# Fitting a nanobody to a HicB family protein

How can a binder cover a largely hydrophobic patch and still satisfy the polar groups scattered through it? This site on a HicB family protein from the Patescibacteria group mixes aliphatic and aromatic side chains with glutamines, a glutamate and backbone groups, spread over helices, strands and a loop. All structures and binding outcomes here are computed, not measured.

Target sequence: MRKYKNTLQKGSVRYVVFKENDVWYAAGLEFNIVESGDTPQEAILLLFESLSGYVESAKKIKSRPNILNQTTNDEYETMWQNSQKDKEQTKNIFSSGILNMNQILQGLPVPA

Starting nanobody: EVQLVESGGGLVQAGGSLRLSCVASGITIGNAVLAWYRQPPGNERDWVATIMGNLEIYADSVKGRFTVSRDNAKNTLYLQMNSLEPEDTATYYCWDYYYNIWGQGTLVTVSS

Modelled complex:
């Protein structure tokens, strides 16, 4: 039996936020989604919206689990691994972390 | 009119703690995407942390030392800052994503 890390009910997406050519980027590794912005916070907010929309779409069409468990881009995988090590090896990585599937499904709050 | 007012800044010795507050009016904190930024003397504003729904995201430089939170009953955003270092010296601002509104800032000085 094939075992998937991520399903619509559980799992997580790793992210990295970095600056390149005066543009901020945020990448979600398991979905191969990348967003950009003028600030690191803008980049990660746009990433979160894209991750939420991606999972919502997958849920709606009952997609196979493989689209939630894509082969990661080598460059972003290297950034992630470096961000988990001593900080001098992560000079171009501003923020990294893990977003749980439950958080992604909830999406951004909307003003009343 | 949307307003954000920061408070709680002051002088603290290295290794100490402070809790900053950001009182909001004109918006409901529970429906907002809010962030803390800081501006060290002579430098640009740097993103510190964001709270959106039940998700908290941090810059790697403060991860593990700072905690963002909110109290919906008081319509207040908090930043708990522990293990403070001189490099944390800055004017701290809260910011609302949807309205693009900044507070006036509160100064934190960390002495060695």
């Amino acid at each position: 039996m094939r075992k998937y890390k991520n399903t619509l009910q559980k799992g997580s997406v790793r992210y990295v936020v970095f600056k390149e050519n005066d543009v901020w980027y945020a990448a979600g590794l398991e979905f191969n989604i990348v967003e950009s912005g003028d600030t690191p916070q803008e980049a990660i907010l746009l990433l979160f919206e894209s991750l939420s929309g991606y999972v919502e779409s997958a849920k709606k069409i009952k997609s196979r689990p493989n689209i939630l468990n894509q082969t990661t881009n080598d460059e972003y995988e290297t950034m992630w691994q470096n961000s988990q090590k001593d900080k001098e090896q992560t000079k171009n990585i501003f923020s990294s972390g893990i977003l749980n599937m439950n958080q992604i499904l909830q999406g951004l709050p909307v003003p009343a | 009119e949307v307003q954000l007012v920061e408070s709680g800044g002051g002088l603290v010795q290295a290794g100490g703690s402070l809790r900053l507050s950001c009182v909001a009016s004109g918006i409901t904190i529970g429906n907002a995407v809010l962030a803390w930024y800081r501006q060290p003397p002579g430098n640009e504003r740097d993103w510190v942390a964001t709270i959106m729904g039940n998700l908290e995201i941090y810059a790697d430089s403060v991860k593990g030392r700072f905690t963002v939170s909110r109290d919906n009953a008081k319509n207040t955003l908090y930043l708990q800052m522990n293990s403070l270092e001189p490099e944390d010296t800055a004017t701290y601002y809260c910011w609302d994503y949807y309205y693009n509104i900044w507070g006036q800032g509160t100064l934190v000085t960390v002495s060695s």

Numbering runs sequentially along each chain, without an antibody scheme. Residues belong to the binder unless marked as the target's. Each mutant is made from, and compared with, the current lead, initially the starting nanobody.

## T50N, N54Q and Y58Q

Q: In CDR2, T50 hydrogen-bonds to target Q41, N54 grazes target Q103 and Q106, and Y58's backbone bonds to target S95. What do T50N, N54Q and Y58Q do?

A: Predicted affinity falls. N50 still bonds to target Q41 and also packs against it, Q58 keeps the backbone bond, and Q54 grazes only target Q106. Framework W47 loses its packing on target Q41, a possible cost that cannot be assigned to one substitution.

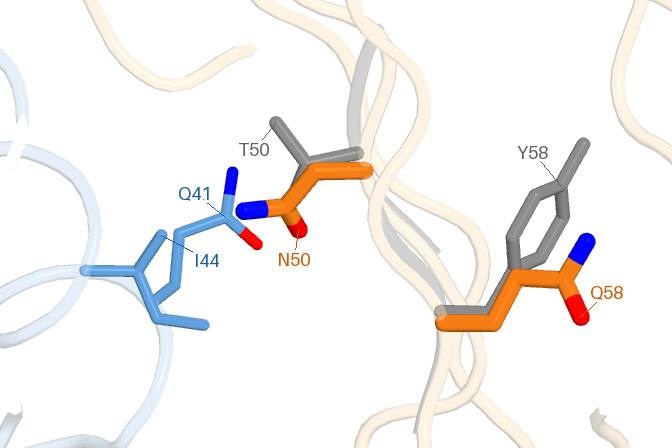
T50N and Y58Q near target Q41 and I44, with old side chains gray, new ones orange and target residues blue. Throughout, dashed lines are the polar contacts of just the one model drawn; some don't hold up in repeat predictions, and the text doesn't count them.

## A32H, A35F and N54H

Q: A32 and A35 in CDR1 lightly touch target P109 and Q41, respectively, and N54 is similarly peripheral. How do the rings of A32H, A35F and N54H fare?

A: The mutant's predicted affinity falls, and it has no reliable pose. Light contact need not mean spare room, so crowding is plausible.

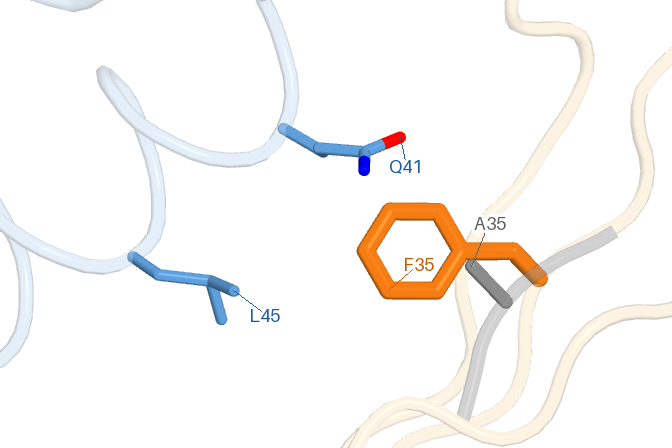
A35F near target Q41 and L45.

## V33S and T50Y

Q: V33 in CDR1 rests against target L45 and P109, while T50 bonds to target Q41. What follows from V33S with T50Y?

A: Predicted affinity falls sharply, leaving the binding geometry uncertain. Serine offers less hydrophobic surface and tyrosine needs much more space than threonine; either could be responsible.

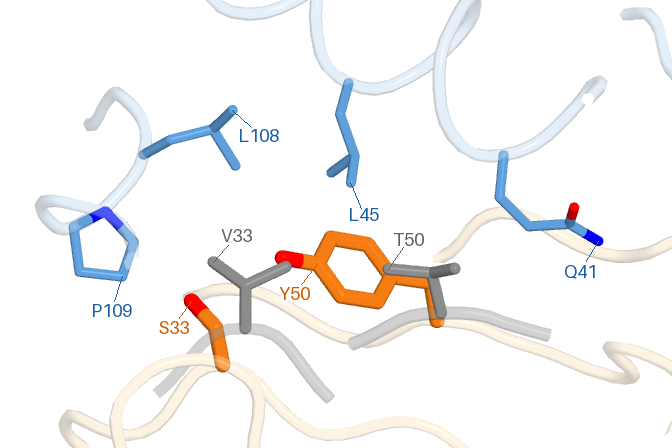
T50Y and V33S with target Q41, L45, L108 and P109.

## A35Q

Q: A35 only brushes target Q41. What happens when A35Q alone puts an amide there?

A: Predicted affinity falls, and no dependable pose emerges. Two glutamines can hydrogen-bond, but the longer side chain may not fit here.

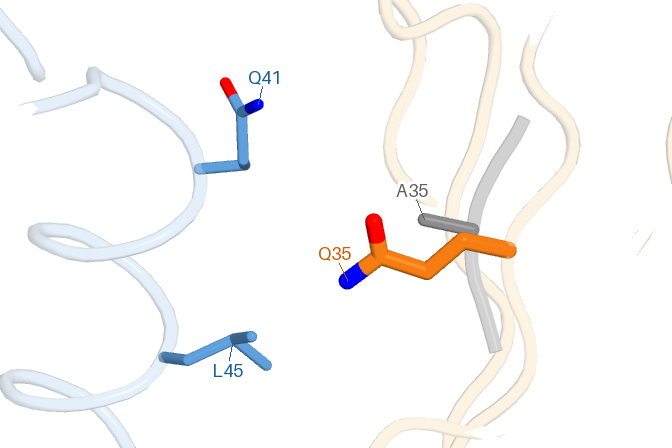
A35Q beside target Q41 and L45.

## I29F, M52F and Y98E

Q: I29 in CDR1 has no steady target contact. M52 in CDR2 lies against target L45, F48, L108 and P109. Y98 in CDR3 packs on target P111 and bonds to target P109's backbone. What about I29F, M52F and Y98E?

A: There is a large fall in predicted affinity, with no trustworthy pose. A rigid ring may fit poorly where methionine bends, or glutamate may suit the proline-rich loop badly; the effects are inseparable.

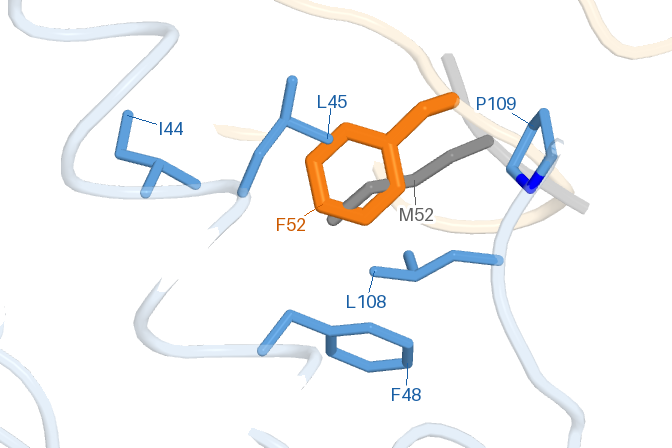
M52F among target I44, L45, F48, L108 and P109.

## T50I and L55D

Q: T50 bonds to target Q41, and L55 in CDR2 contacts target F48, L99 and Q103. What does T50I with L55D do?

A: Predicted affinity falls, and the mutant cannot be placed confidently. Isoleucine lacks threonine's hydroxyl, while aspartate brings charge to a mostly oily patch. Both are plausible costs.

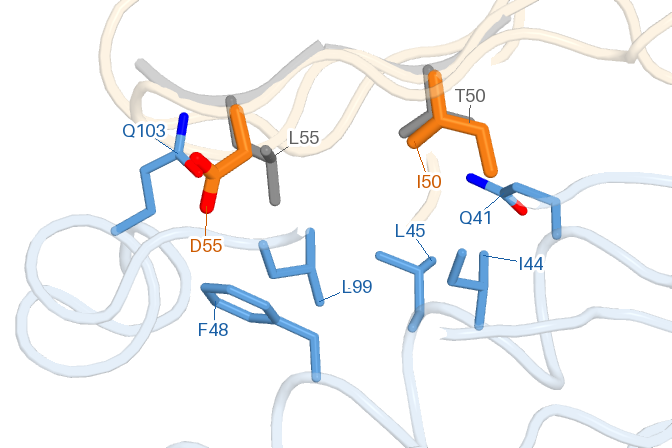
L55D and T50I, laid onto the earlier design's pose, with target Q41, I44, L45, F48, L99 and Q103.

## M52V, G53Y and Y98K

Q: M52 sits in the target's hydrophobic patch, neighboring G53 scarcely reaches target P109, and Y98 contacts target P109 and P111. How does the combination M52V, G53Y and Y98K compare?

A: Predicted affinity rises, and this mutant becomes the current lead. Y53 packs against target F48, L99, Q103, G107 and L108, and hydrogen-bonds to the backbone of the last three. V52 keeps target L45 and F48, while K98 packs on target P109 and makes a backbone bond with target A112.

The pose shifts: W47 now bonds to target Q41, N54 bonds to target Q103, and L55 reaches target Y15, while the backbone bonds of Y58 and D60 to the target strand disappear. Tyrosine plausibly fills space that glycine leaves empty, though this mutant alone cannot apportion the credit.

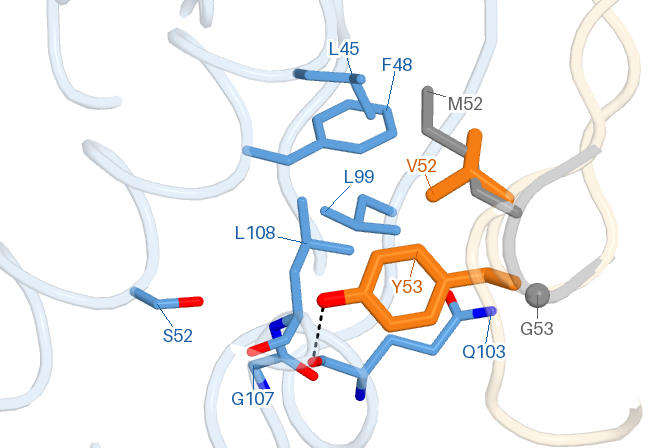
G53Y and M52V, with the old binder laid onto the new pose, among target L45, F48, S52, L99, Q103, G107 and L108.

## A35Q in the shifted pose

Q: A35 still just touches target Q41. What does A35Q do in this new setting?

A: Again, predicted affinity falls. Q35 merely grazes target Q41 and L45. Y53 gains a bond to target Q106, but Y37, W47 and T50 all lose theirs to target Q41, suggesting that the added bulk disrupts this polar network.

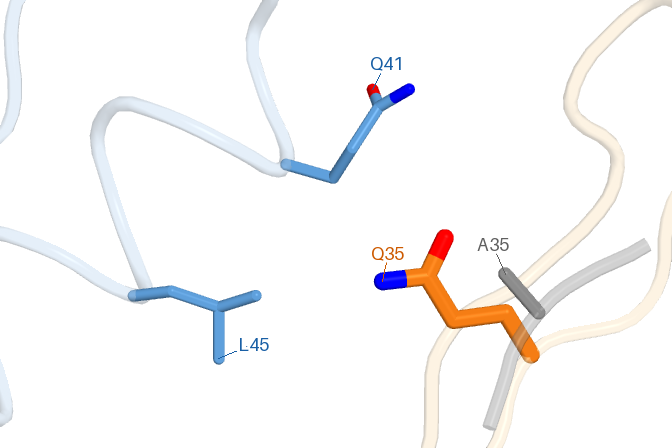
A35Q with target Q41 and L45.

## T50H

Q: T50 both packs against target Q41 and bonds to it. What is the effect of T50H?

A: Predicted affinity falls steeply, with no credible pose. Histidine can hydrogen-bond too, so its size and geometry are the likelier problems.

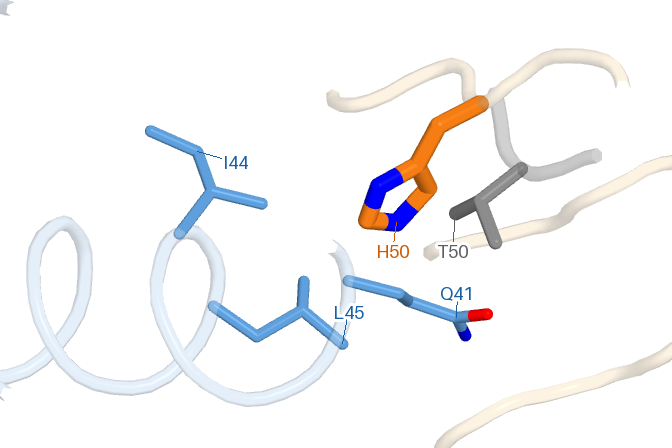
T50H near target Q41, I44 and L45.

## Y53G

Q: Y53 spans target F48, L99, Q103, G107 and L108. What happens if Y53G restores glycine, leaving V52 and K98 in place?

A: The fall in predicted affinity is large. G53 retains only a faint contact with target Q103, and Y97 in CDR3 loses a hydrogen bond to target E49. This isolates Y53 as a major contributor, probably through both ring packing and bonding to the target backbone.

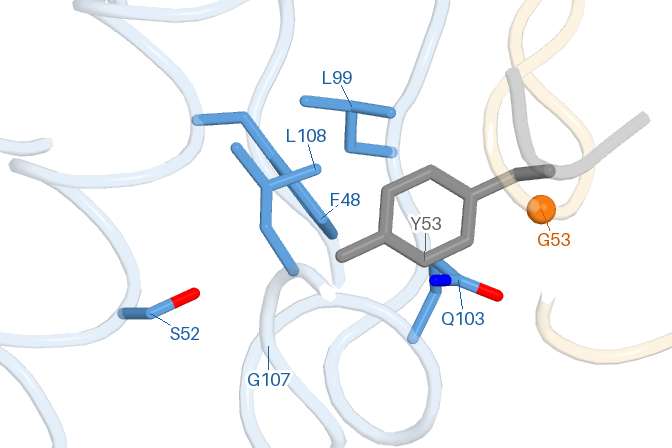
Y53G with target F48, S52, L99, Q103, G107 and L108.

## A35G, N54Y and L55K

Q: A35 brushes target Q41, N54 bonds to target Q103, and L55 lies on target Y15 and F48. What comes of A35G, N54Y and L55K?

A: Predicted affinity falls a long way, and the pose is unresolved. Lysine's charge may suit the hydrophobic patch poorly, but losing N54's amide or loosening the backbone with glycine could also matter.

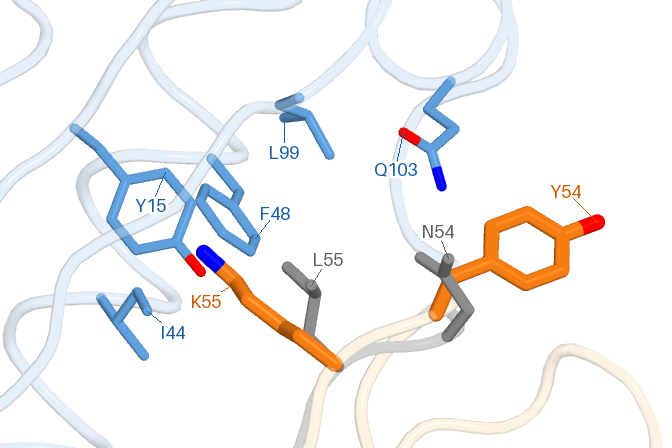
L55K and N54Y, laid onto the earlier design's pose, with target Y15, I44, F48, L99 and Q103.

## N54E, L55I and Y58I

Q: N54 bonds to target Q103, L55 packs on target Y15 and F48, and Y58 hardly touches target F94. How do N54E, L55I and Y58I fare together?

A: Their predicted affinity falls. E54 keeps the bond, and I58 remains marginal. I55 contacts target Y15, I44 and L99 but not F48, while I57 loses target I44. These exchanges do not identify a cause.

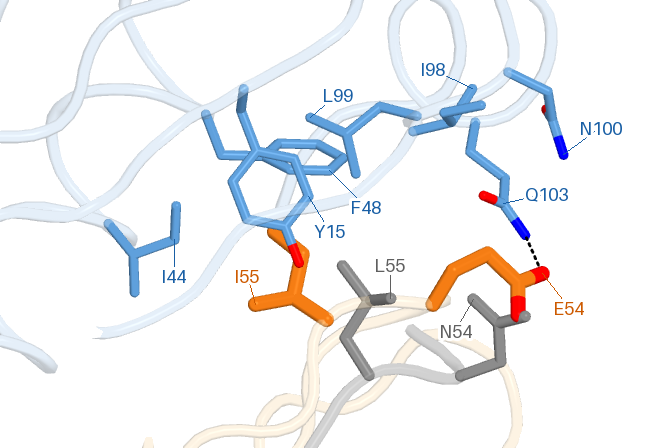
L55I and N54E with target Y15, I44, F48, I98, L99, N100 and Q103.

## E56S and Y58F

Q: E56 in CDR2 makes no lasting target contact, and Y58 only skims target F94. What do E56S and Y58F do?

A: Predicted affinity rises, and both enter the current lead. Neither position gains contact. Elsewhere, V52 picks up packing on target L108, Y97 on target E49 and K98 on target V110, although K98 loses its backbone bond. The benefit may be indirect; the substituted residues' own contacts do not explain it.

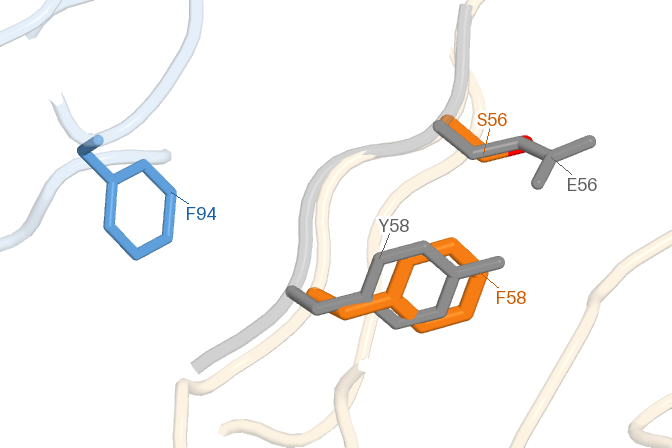
Y58F and E56S with target F94.

## L55I

Q: L55 rests on target Y15 and F48. What does its isomer do when L55I is made alone?

A: Predicted affinity rises, so I55 is carried forward. It keeps both aromatic partners and adds target L99, suggesting that its branching fits this patch better. The earlier fall with L55I may therefore reflect N54E, Y58I or the different background.

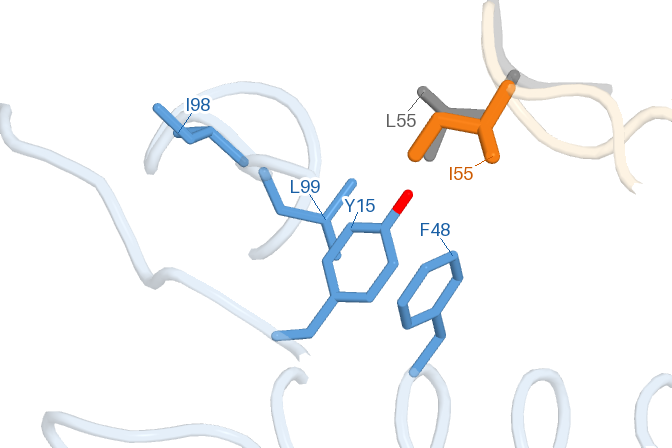
L55I with target Y15, F48, I98 and L99.

## A35L and Y97L

Q: A35 grazes target Q41, while Y97 packs on target L45, E49 and P111 and bonds to target E49. What follows from A35L with Y97L?

A: A steep fall in predicted affinity follows, without a reliable pose. L35 may crowd target Q41, and L97 has neither ring nor hydroxyl. Either change could account for it.

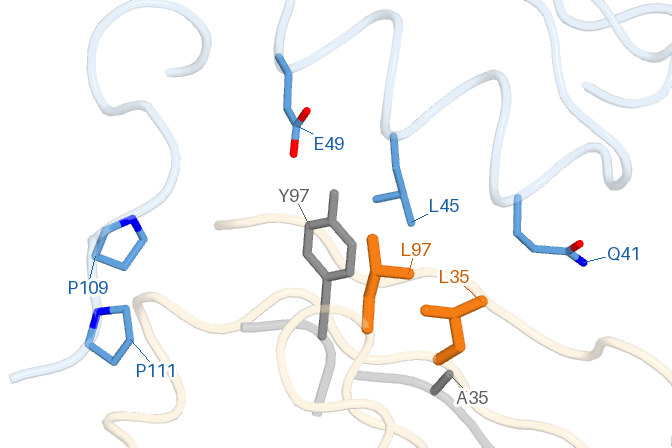
Y97L and A35L with target Q41, L45, E49, P109 and P111.

## F58Y, W95P and Y97F

Q: F58 lightly touches target F94, W95 in CDR3 lightly touches target Q41, and Y97 bonds to target E49. What about F58Y, W95P and Y97F?

A: Predicted affinity falls sharply, and the pose shifts. Y58's backbone bonds to target S95, P95 has no steady contact, and F97 moves to target Q41 and E42. W47 loses its hold on target Q41, and V33 leaves target P109. Proline may distort CDR3, or the missing hydroxyl may let it slip.

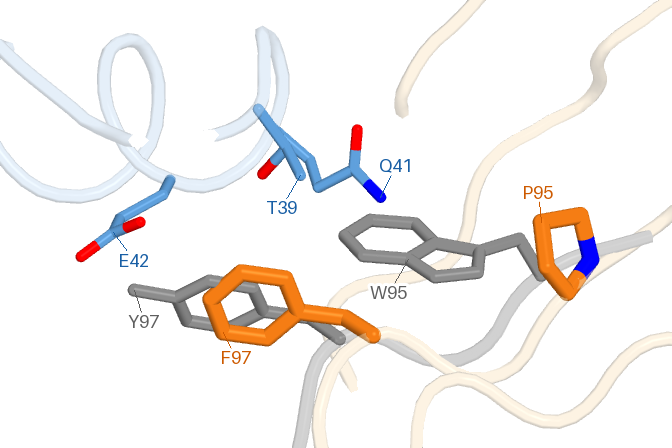
Y97F and W95P, with the old binder laid onto the new pose, near target T39, Q41 and E42.

## Y97F

Q: Y97 lies against target L45 and P111 and bonds to target E49. What happens when Y97F removes only its hydroxyl?

A: Predicted affinity falls heavily, and no convincing pose remains. The ring alone is insufficient, which points to the bond with the target's carboxylate as an anchor. Losing it may also contribute to the two preceding results.

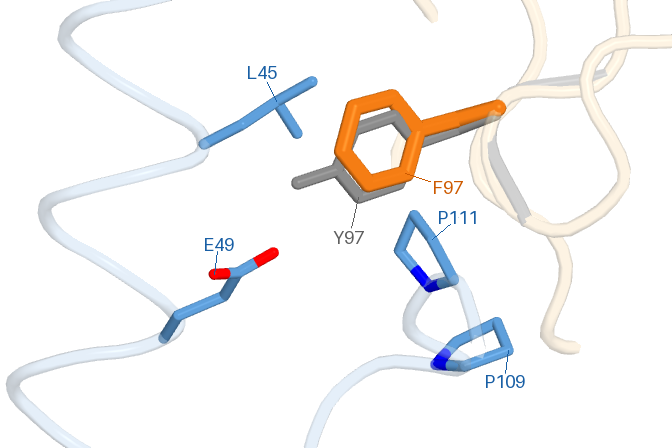
Y97F, laid onto the earlier design's pose, with target L45, E49, P109 and P111.

## N54D, I57V and K98F

Q: N54 bonds to target Q103, I57 in CDR2 packs on target Q41 and I44, and K98 lies along target P109 and V110. What do N54D, I57V and K98F do?

A: Predicted affinity falls far, with the pose left in doubt. Aspartate loses the amide donor, valine shortens the reach, and phenylalanine replaces a flexible chain with a rigid ring. None is isolated.

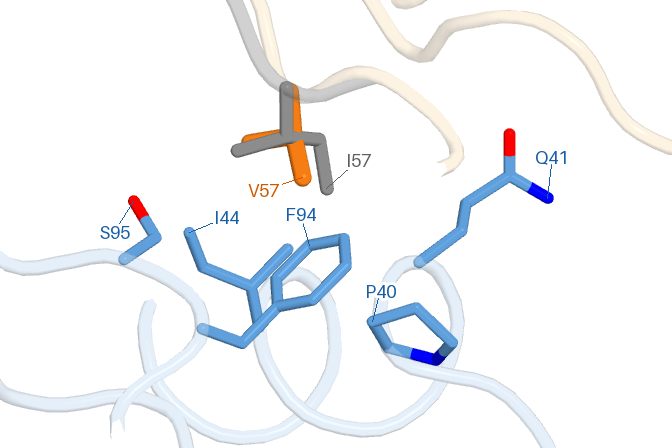
I57V, laid onto the earlier design's pose, with target P40, Q41, I44, F94 and S95.

## What this target wants

The best design carries M52V, G53Y, L55I, E56S, Y58F and Y98K. Its predicted affinity is far above the start's, and its interface is modelled with confidence.

Final sequence: EVQLVESGGGLVQAGGSLRLSCVASGITIGNAVLAWYRQPPGNERDWVATIVYNISIFADSVKGRFTVSRDNAKNTLYLQMNSLEPEDTATYYCWDYKYNIWGQGTLVTVSS

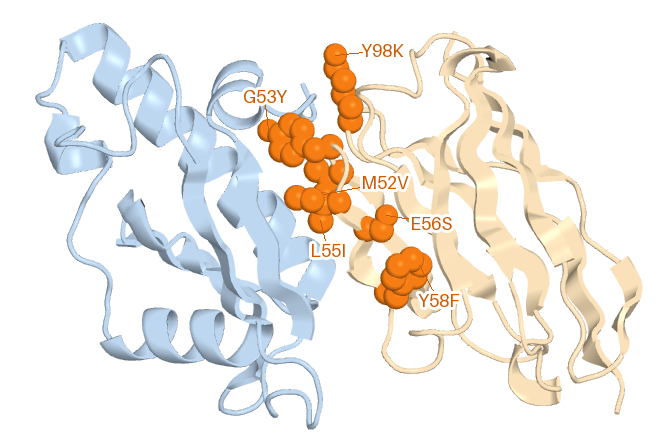
The final complex, with the target pale blue, the binder pale orange and side chains that differ from the start as orange spheres.

The predictions favor two tyrosines that combine packing with hydrogen bonding: Y53 between target F48 and the Q103–L108 stretch, and Y97 against target L45, P111 and E49. Between and beside them, branched hydrophobic residues cover the oily surface. V33 and V52 meet target L45 and L108, I55 meets target Y15, F48 and L99, and I57 meets target I44. Of these four, only I55 is tested singly.

Around target Q41, the predictions favor keeping the hydrogen bonds from Y37, W47 and compact T50, with alanine at 35. N54's amide pairs with target Q103, K98 lies along the target's proline-rich loop, and W47 and K63 contact target F94. S56 and F58 help as a pair, for unclear reasons.

The predictions argue against bulk at 35 or 50, glycine at 53 and losing the hydroxyl at 97. Charge at 55 also looks unfavorable, though it appears only alongside other substitutions.